# Mutating a minibinder against a polymerase nucleotidyl transferase domain

The target is a polymerase nucleotidyl transferase domain-containing protein from Acidobacteriota, possibly a single domain of it: MSLLPGGRRIILRKRRAGNSSPMQNKSSSSVEVRFLDRDEVIRALREAVAEAKARYPEIVKVYLFGSLVNGTWTAASDADLIVVVRKEFQEFADSCPYQIYTRAIPTDSLVYSETEFEKLASDPTSFVAANLSRALEL

The starting design is a minibinder of 69 residues: SLLEKIIRLLRVIIFLARQIRRERRYLRQMRIRGGADGPIRRQIRELRRLVVELRRYIREYRRMRREEP

The predicted pose of the binder on its target:
Amino acid sequence: MSLLPGGRRIILRKRRAGNSSPMQNKSSSSVEVRFLDRDEVIRALREAVAEAKARYPEIVKVYLFGSLVNGTWTAASDADLIVVVRKEFQEFADSCPYQIYTRAIPTDSLVYSETEFEKLASDPTSFVAANLSRALEL
Amino acid sequence: SLLEKIIRLLRVIIFLARQIRRERRYLRQMRIRGGADGPIRRQIRELRRLVVELRRYIREYRRMRREEP
Repeated sequence: MSLLPGGRRIILRKRRAGNSSPMQNKSSSSVEVRFLDRDEVIRALREAVAEAKARYPEIVKVYLFGSLVNGTWTAASDADLIVVVRKEFQEFADSCPYQIYTRAIPTDSLVYSETEFEKLASDPTSFVAANLSRALEL
Repeated sequence: SLLEKIIRLLRVIIFLARQIRRERRYLRQMRIRGGADGPIRRQIRELRRLVVELRRYIREYRRMRREEP
């Protein structure tokens, strides 16, 4: 099991087989160098997360989900992120500073309080729970 | 300034609308119903409140512009 209650007890593992190789194989007919290097994008995302955590210590966890972790990415893909913050938001605007950005790829950050994240993660029908099983913790 | 408040509020509305769209699309695609859409309903209510607030700021901005010397 990749995740347990309490969040930080298990690091999600990359699925080495099948994720990066098939996508690159589908692109192999092109002679151009493309900005589709998944490992370089993930490295840039980890750097952006480290900077965000340094600026905002209340950021507890950041997960990458979606096409970059499930093997369906293309040159047009965004990085899909879940950002967990140990802060109760009085209004949605309070969550906006926690959007994660990097020049390597467009990002789409879904920001949740730790309380709301834990509630959603324990609900097997939630969007959060459905995506966490394949997520990569950054 | 009131204009700066309007611009900031509009940016927040855009982020929230994007989040609602992403979560709603997922639930529809996976045919998930019931309790799983509770956070989306809360977000839609918040979006409506922000739009009402934006309209109030815009009306005030227009009033101030009409009253300038």

The site spans helices, strands and loops of the target. Target Phe92, Ala93 and Cys96 form a nonpolar patch flanked by acidic Glu91 and Asp94. Further along, target Leu110, Tyr112 and Phe127 offer more packing surface, near Asp80 and Asp108.

The binder's first helix lays Val12, Phe15 and Leu16 on the patch and extends through Gln19, Arg22 and Glu23 to Tyr26. Its second helix pairs Arg42 with target Glu116 and places Glu46 near target Glu91.

All structures and effects described here are computed, not measured. Each candidate is made from the current lead and compared with it.

## Leu16 to Tyr and Tyr26 to Ile

The predicted outcome of these mutations is a loss of binding. In the starting design, Leu16 rests on target Phe92, and Tyr26 on target Phe127 and Ala130, both in the first helix. The candidate has no reliable placement, so its contacts cannot be read. Crowding at position 16 and a lost aromatic face at 26 are both plausible causes.

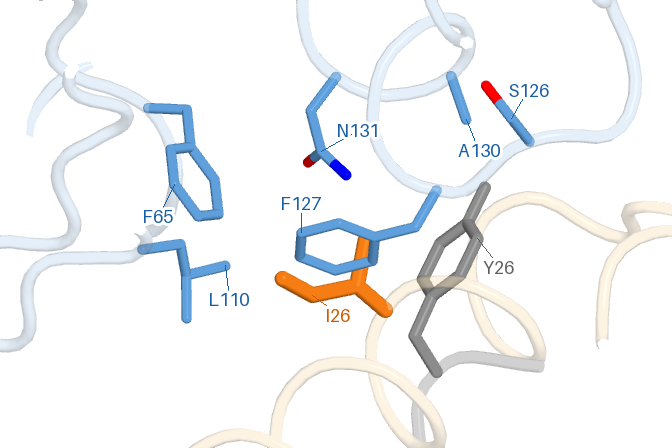
Tyr26 to Ile, overlaid on the earlier pose near target Phe127 and Ala130, with the old side chain gray, the new one orange and target residues blue. Throughout, dashed lines are the polar contacts of just the one model drawn; the discussion ignores those that don't recur across predictions.

## Glu23 to Met

Against the current lead, this candidate loses on predicted affinity. Glu23 hydrogen-bonds to target Tyr112 and lies against target Phe127. Methionine has a similar reach but no charge, and is a poor hydrogen-bond partner. With no dependable model of the complex, the cause remains uncertain.

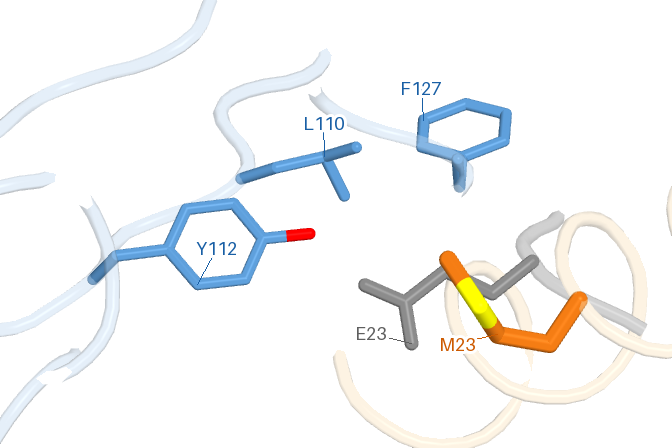
Glu23 to Met, with target Leu110, Tyr112 and Phe127.

## Val12 to Ala

Modelled binding after Val12 to Ala is much stronger. Valine touches target Phe92, Ala93 and Cys96, whereas alanine touches only Ala93. The binder shifts, giving up the salt bridge from Arg42 to target Glu116, while its Arg8 now pairs with target Glu91 and Asp94 and rests on Ala93.

The branched valine probably holds the helix away from a better seating, so a residue can touch less and still improve the whole interface. This candidate becomes the current lead.

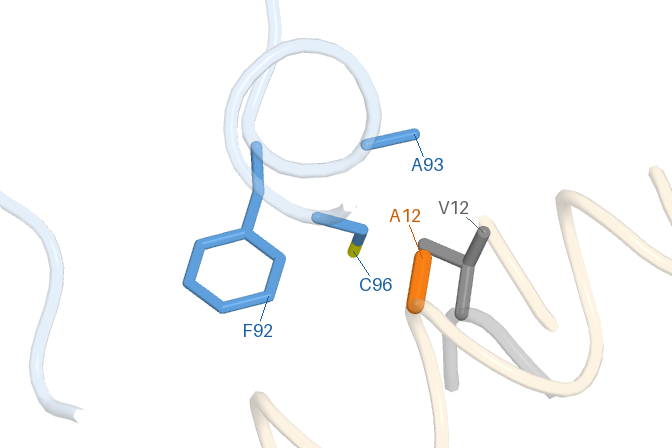
Val12 to Ala, with target Phe92, Ala93 and Cys96.

## Arg22 to His and Glu46 to Asp

In this binder, the pair is predicted to reduce binding. Arg22 forms salt bridges with target Asp80 and Asp108; histidine lacks these and lies against target Leu110 and Phe127. On the second helix, Asp46 withdraws from the like-charged target Glu91, but binder Arg49 also loses its salt bridge to that residue. Either mutation could contribute.

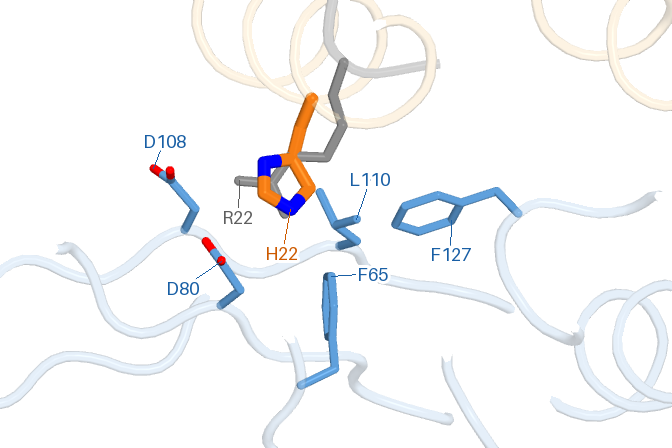
Arg22 to His, with target Asp80, Asp108, Leu110 and Phe127.

## Arg22 to His alone

Under this mutation, the interface is expected to weaken. His22 hydrogen-bonds to target Asp108 and touches target Leu110 and Phe127, but the salt bridges are gone. This acidic spot appears to favor arginine's long reach and positive charge over a shorter, mostly neutral ring.

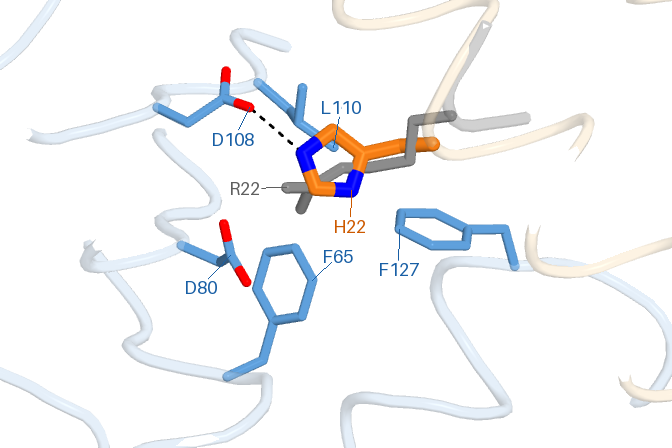
Arg22 to His as a single mutation, with target Asp80, Asp108, Leu110 and Phe127.

## Ala12 to Glu and Phe15 to Leu

Predicted affinity falls sharply for this candidate. In the current lead, Ala12 meets target Ala93, and Phe15 covers target Phe92, Cys96 and Gln99. No trustworthy bound arrangement emerges. A carboxylate pressed into a nonpolar patch bordered by acids is a likely liability, although this pair alone cannot separate the mutations.

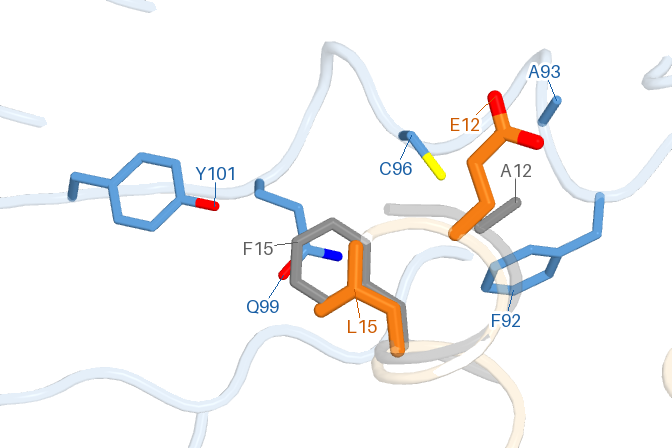
Ala12 to Glu and Phe15 to Leu, with target Phe92, Ala93, Cys96 and Gln99.

## Leu16 to Ser and Glu46 to Leu

The computed outcome is a large loss of binding, and the binder's position becomes uncertain. Small, polar serine would give up much of Leu16's nonpolar contact with target Phe92. Leu46 would remove a negative charge near target Glu91, but any benefit from that is not enough to rescue the pair.

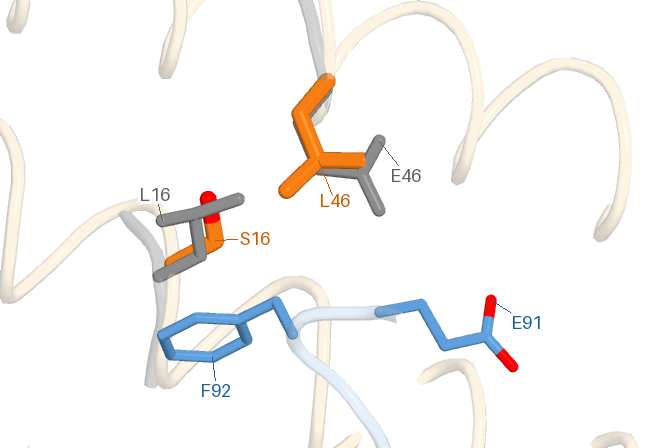
Leu16 to Ser and Glu46 to Leu, overlaid on the earlier pose beside target Glu91 and Phe92.

## Phe15 to Leu and Gln43 to Asn

Against the current lead, this candidate wins on predicted affinity. Leu15 keeps phenylalanine's contacts with target Phe92, Cys96 and Gln99, while position 43, on the second helix, has no lasting target contact in either form. Binder Arg11 gains hydrogen bonds to target Tyr101 and the backbone of target Cys96, and Arg42 recovers its salt bridge to target Glu116.

The smaller leucine may let the helix settle, though its effect is not isolated. Its success here points to Glu12 as the problem in the earlier pairing. Binder Glu23 loses its hydrogen bond to target Tyr112, so that bond alone may not explain the methionine result. Both mutations are carried forward.

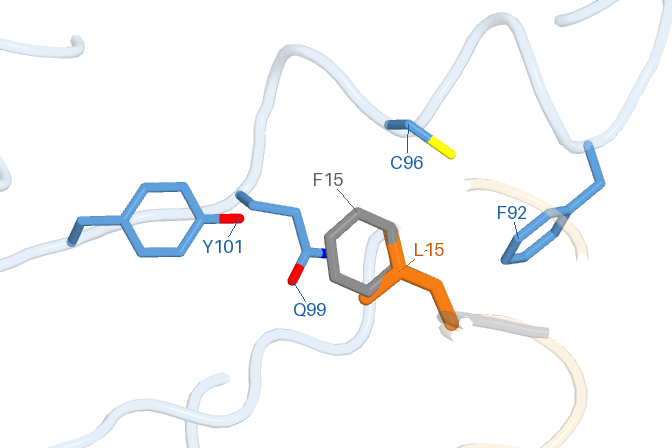
Phe15 to Leu, with target Phe92, Cys96, Gln99 and Tyr101.

## Leu16 to Phe and Tyr26 to Lys

Binding after these mutations is predicted to be much weaker, with no well-defined complex. In the current lead, Tyr26 hydrogen-bonds to the backbone of target Thr125 and Ser126 and lies against target Ser126, Phe127 and Ala130. Flexible lysine is unlikely to reproduce that fit. Phe16 may also be too bulky beside target Phe92, and the two effects cannot be separated.

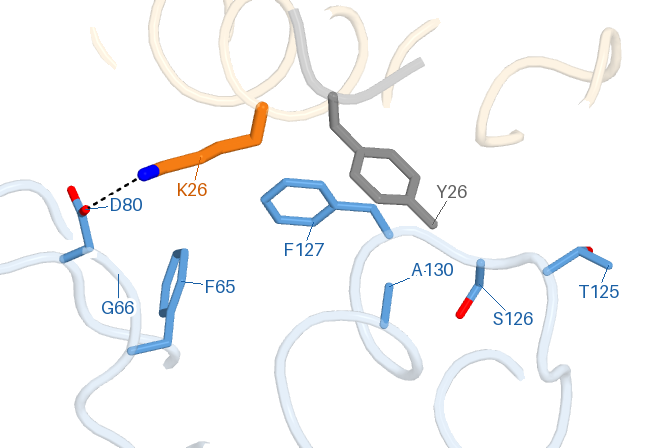
Tyr26 to Lys, with target Thr125, Ser126, Phe127 and Ala130.

## Arg11 to Leu and Gln19 to Trp

These mutations reduce modelled binding. Gln19 touches target Leu110, and tryptophan extends that contact to target Phe92, Val111 and Tyr112. Leu11, however, loses arginine's hydrogen bonds to target Cys96 and Tyr101 and makes no stable contact. Binder Arg8 also lets go of target Glu91. The added aromatic surface apparently fails to repay the polar losses, or brings strain of its own.

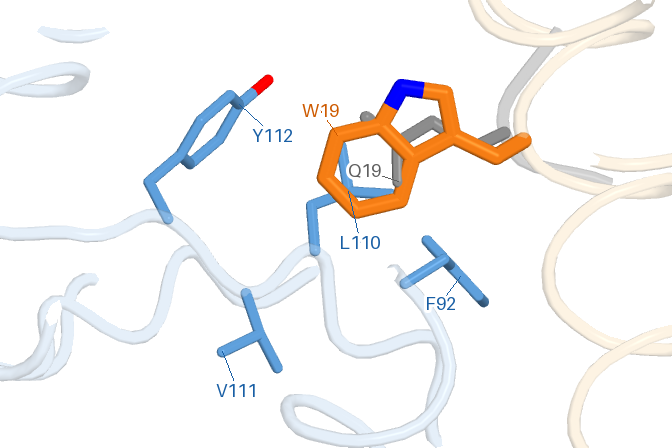
Gln19 to Trp, with target Phe92, Leu110, Val111 and Tyr112.

## Arg21 to Lys and Leu50 to Tyr

With these mutations, the interface is expected to strengthen. Position 21, on the first helix, makes no persistent target contact as either residue. On the second helix, Leu50 only grazes target Glu91. Tyr50 lies against target Glu91 and Phe92 and hydrogen-bonds to Glu91 and the backbone of target Phe92 and Ala93. Binder Glu46 also comes to rest on target Glu91.

A ring tipped with a hydroxyl suits this partly polar edge, making tyrosine the likelier, though unisolated, source of the gain. Both mutations enter the current lead.

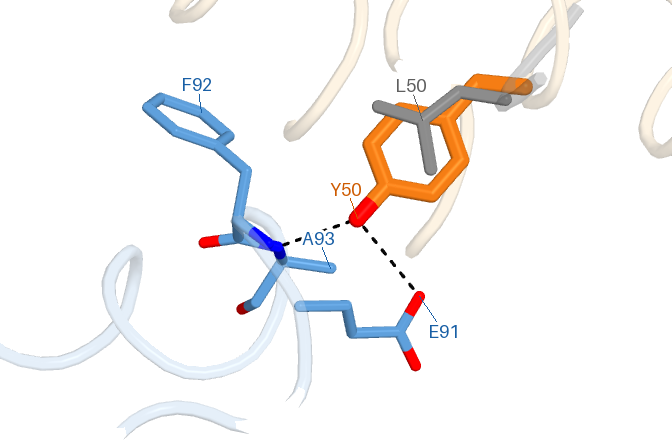
Leu50 to Tyr, with target Glu91, Phe92 and Ala93.

## Pro39 to Ala and Arg42 to Leu

Predicted affinity stays about level, and the current lead is kept. Pro39 only brushes target Glu116 and Leu120, and Arg42 forms a salt bridge with that glutamate. Neither replacement maintains a target contact. The bridge seems to contribute little, as is common for ion pairs exposed to water.

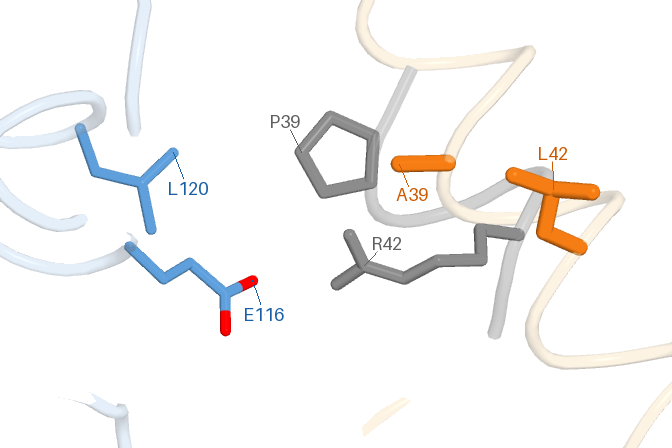
Pro39 to Ala and Arg42 to Leu, with target Glu116 and Leu120.

## Glu46 to Trp and Tyr50 to Val

The predicted outcome is a large loss of binding. Despite its like charge, Glu46 fits against target Glu91 and Phe92 and hydrogen-bonds to the Phe92 backbone. Trp46 retains only packing against that phenylalanine, and the short Val50 loses all of tyrosine's contacts.

Binder Arg11 also releases target Cys96 and Tyr101. Contacts gained from binder Glu23 to target Tyr112 and from binder Pro39 to target Leu120 do not compensate. The polar network around target Glu91 and Phe92 probably steadies both helices.

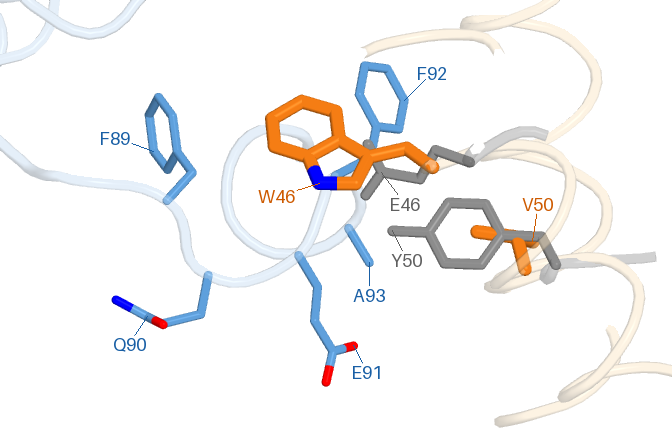
Glu46 to Trp and Tyr50 to Val, with target Glu91, Phe92 and Ala93.

## Gln19 to Phe and Arg42 to Leu

This candidate roughly ties the current lead on computed affinity and is not adopted. Phe19 adds target Phe92 and Tyr112 to the existing contact with target Leu110. Leu42 again drops the bridge to target Glu116, and binder Glu46 no longer packs against target Glu91. Since Leu42 also appears in the earlier neutral pair, a ring at position 19 seems tolerated but brings no clear reward.

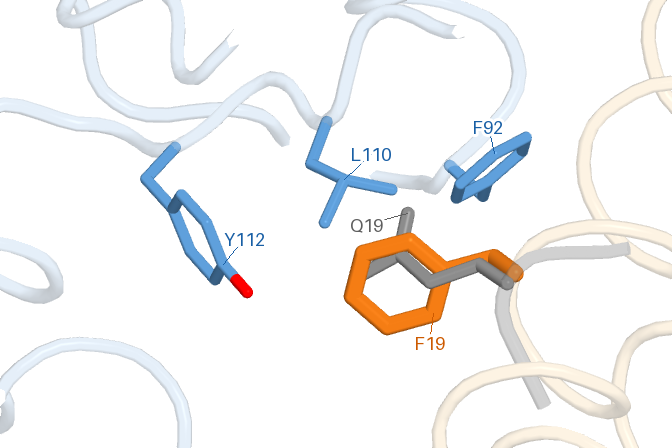
Gln19 to Phe, with target Phe92, Leu110 and Tyr112.

## Ala12 to Gly and Leu16 to Ile

Modelled binding after these mutations is weaker. Gly12 loses alanine's contact with target Ala93 and only skims target Phe92 and Cys96. Ile16 still meets target Phe92. Binder Tyr50 gains packing against target Ala93, while binder Glu46 loses its packing against target Phe92. Glycine may remove useful surface and loosen the helix, but isoleucine's different branching could also matter.

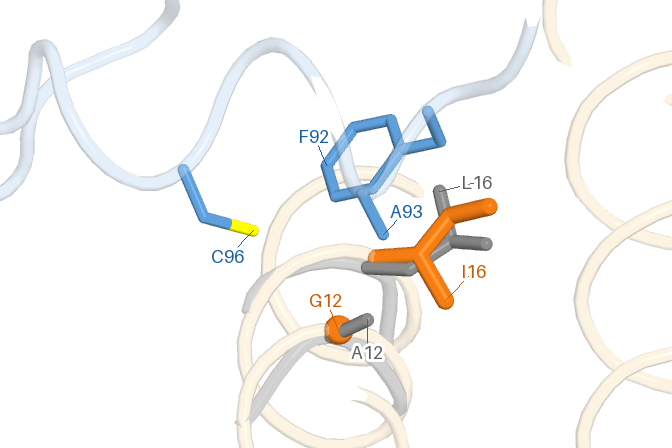
Ala12 to Gly and Leu16 to Ile, with target Phe92, Ala93 and Cys96.

## Glu53 to Leu

In this binder, Glu53 to Leu leaves predicted binding essentially unchanged. Neither side chain at this second-helix position engages the target consistently, which probably explains why the charge makes little difference. The current lead stands.

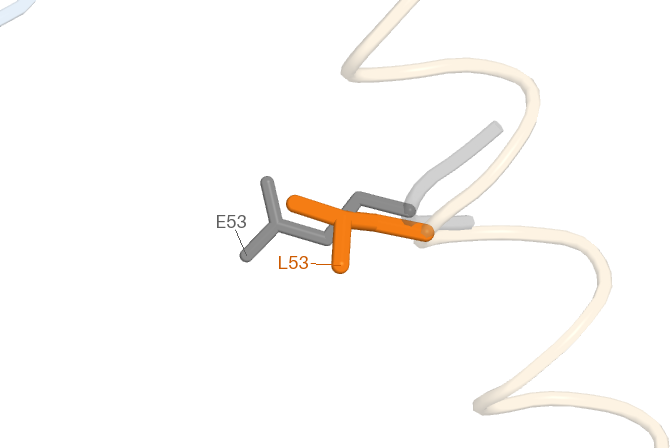
Glu53 to Leu, with no target residue near enough to be drawn.

## Ala12 to Leu and Leu15 to Asn

Under these mutations, the interface is expected to become much weaker. Leu12 touches target Phe92 as well as Ala93, while polar Asn15 keeps Phe92 but loses target Cys96 and Gln99. The binder shifts, breaking Arg8's salt bridges to target Glu91 and Asp94 and Arg11's hydrogen bond to target Cys96.

New packing of binder Arg22 against target Asp108, and binder Met30 against target Thr125 and Ser126, does not make up the difference. Bulk at position 12 may undo the seating that alanine allows, and asparagine is a poor match for the nonpolar patch.

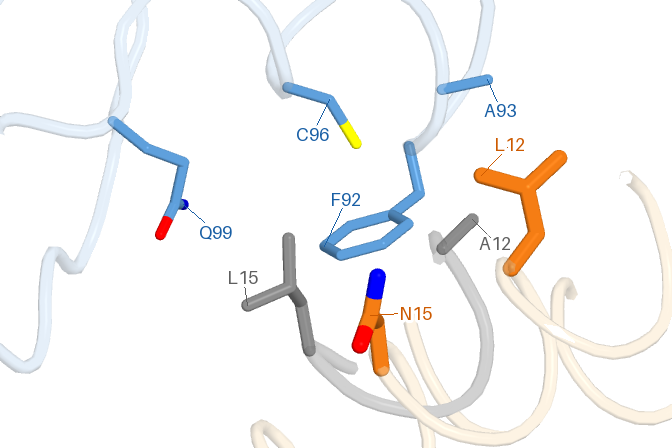
Ala12 to Leu and Leu15 to Asn, with target Phe92, Ala93, Cys96 and Gln99.

## The resulting design

The best design overall carries Val12 to Ala, Phe15 to Leu, Arg21 to Lys, Gln43 to Asn and Leu50 to Tyr. It has a confidently modelled interface and is predicted to bind far better than the starting design.

Its sequence is: SLLEKIIRLLRAIILLARQIKRERRYLRQMRIRGGADGPIRRNIRELRRYVVELRRYIREYRRMRREEP

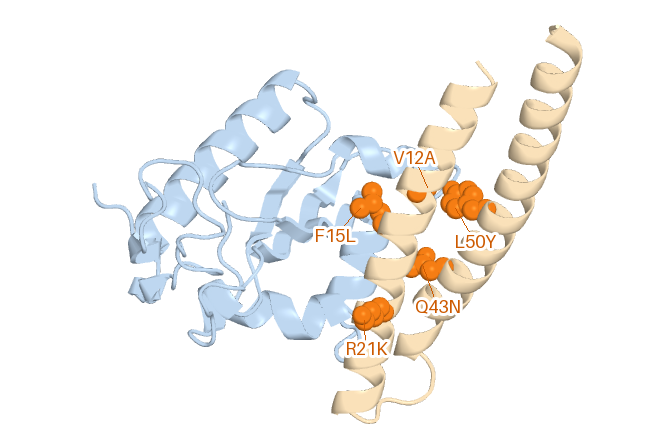
The whole final complex, with the target pale blue, the binder pale orange and side chains that differ from the start as orange spheres.

## What the target wants from a binder

The predictions favor a close, compact fit on target Phe92, Ala93 and Cys96: alanine at binder position 12 and leucine at 15 and 16. Only alanine's benefit is isolated, and every alternative to Leu16 comes with a second mutation.

Around this patch, they favor side chains that reach polar partners. Binder Arg8 meets target Glu91 and Asp94, Arg11 meets target Cys96 and Tyr101, and Arg22 meets target Asp80 and Asp108. Arg18 and Arg49 add salt bridges to target Asp108 and Glu91, respectively, though neither is tested by mutation. Tyrosines at binder positions 26 and 50 combine packing with hydrogen bonds to the target backbone. Glu46 is worth keeping despite its charge, and Glu23 is preferred to methionine for reasons that remain unclear.

The modelled losses argue against bulk, charge or glycine at binder position 12, small polar residues at 15 or 16, aromatic rings at 16, and replacing the arginines at 11 and 22 or either interface tyrosine. Positions 39, 42 and 53 appear more forgiving, and extra aromatic contact at 19 offers no evident gain.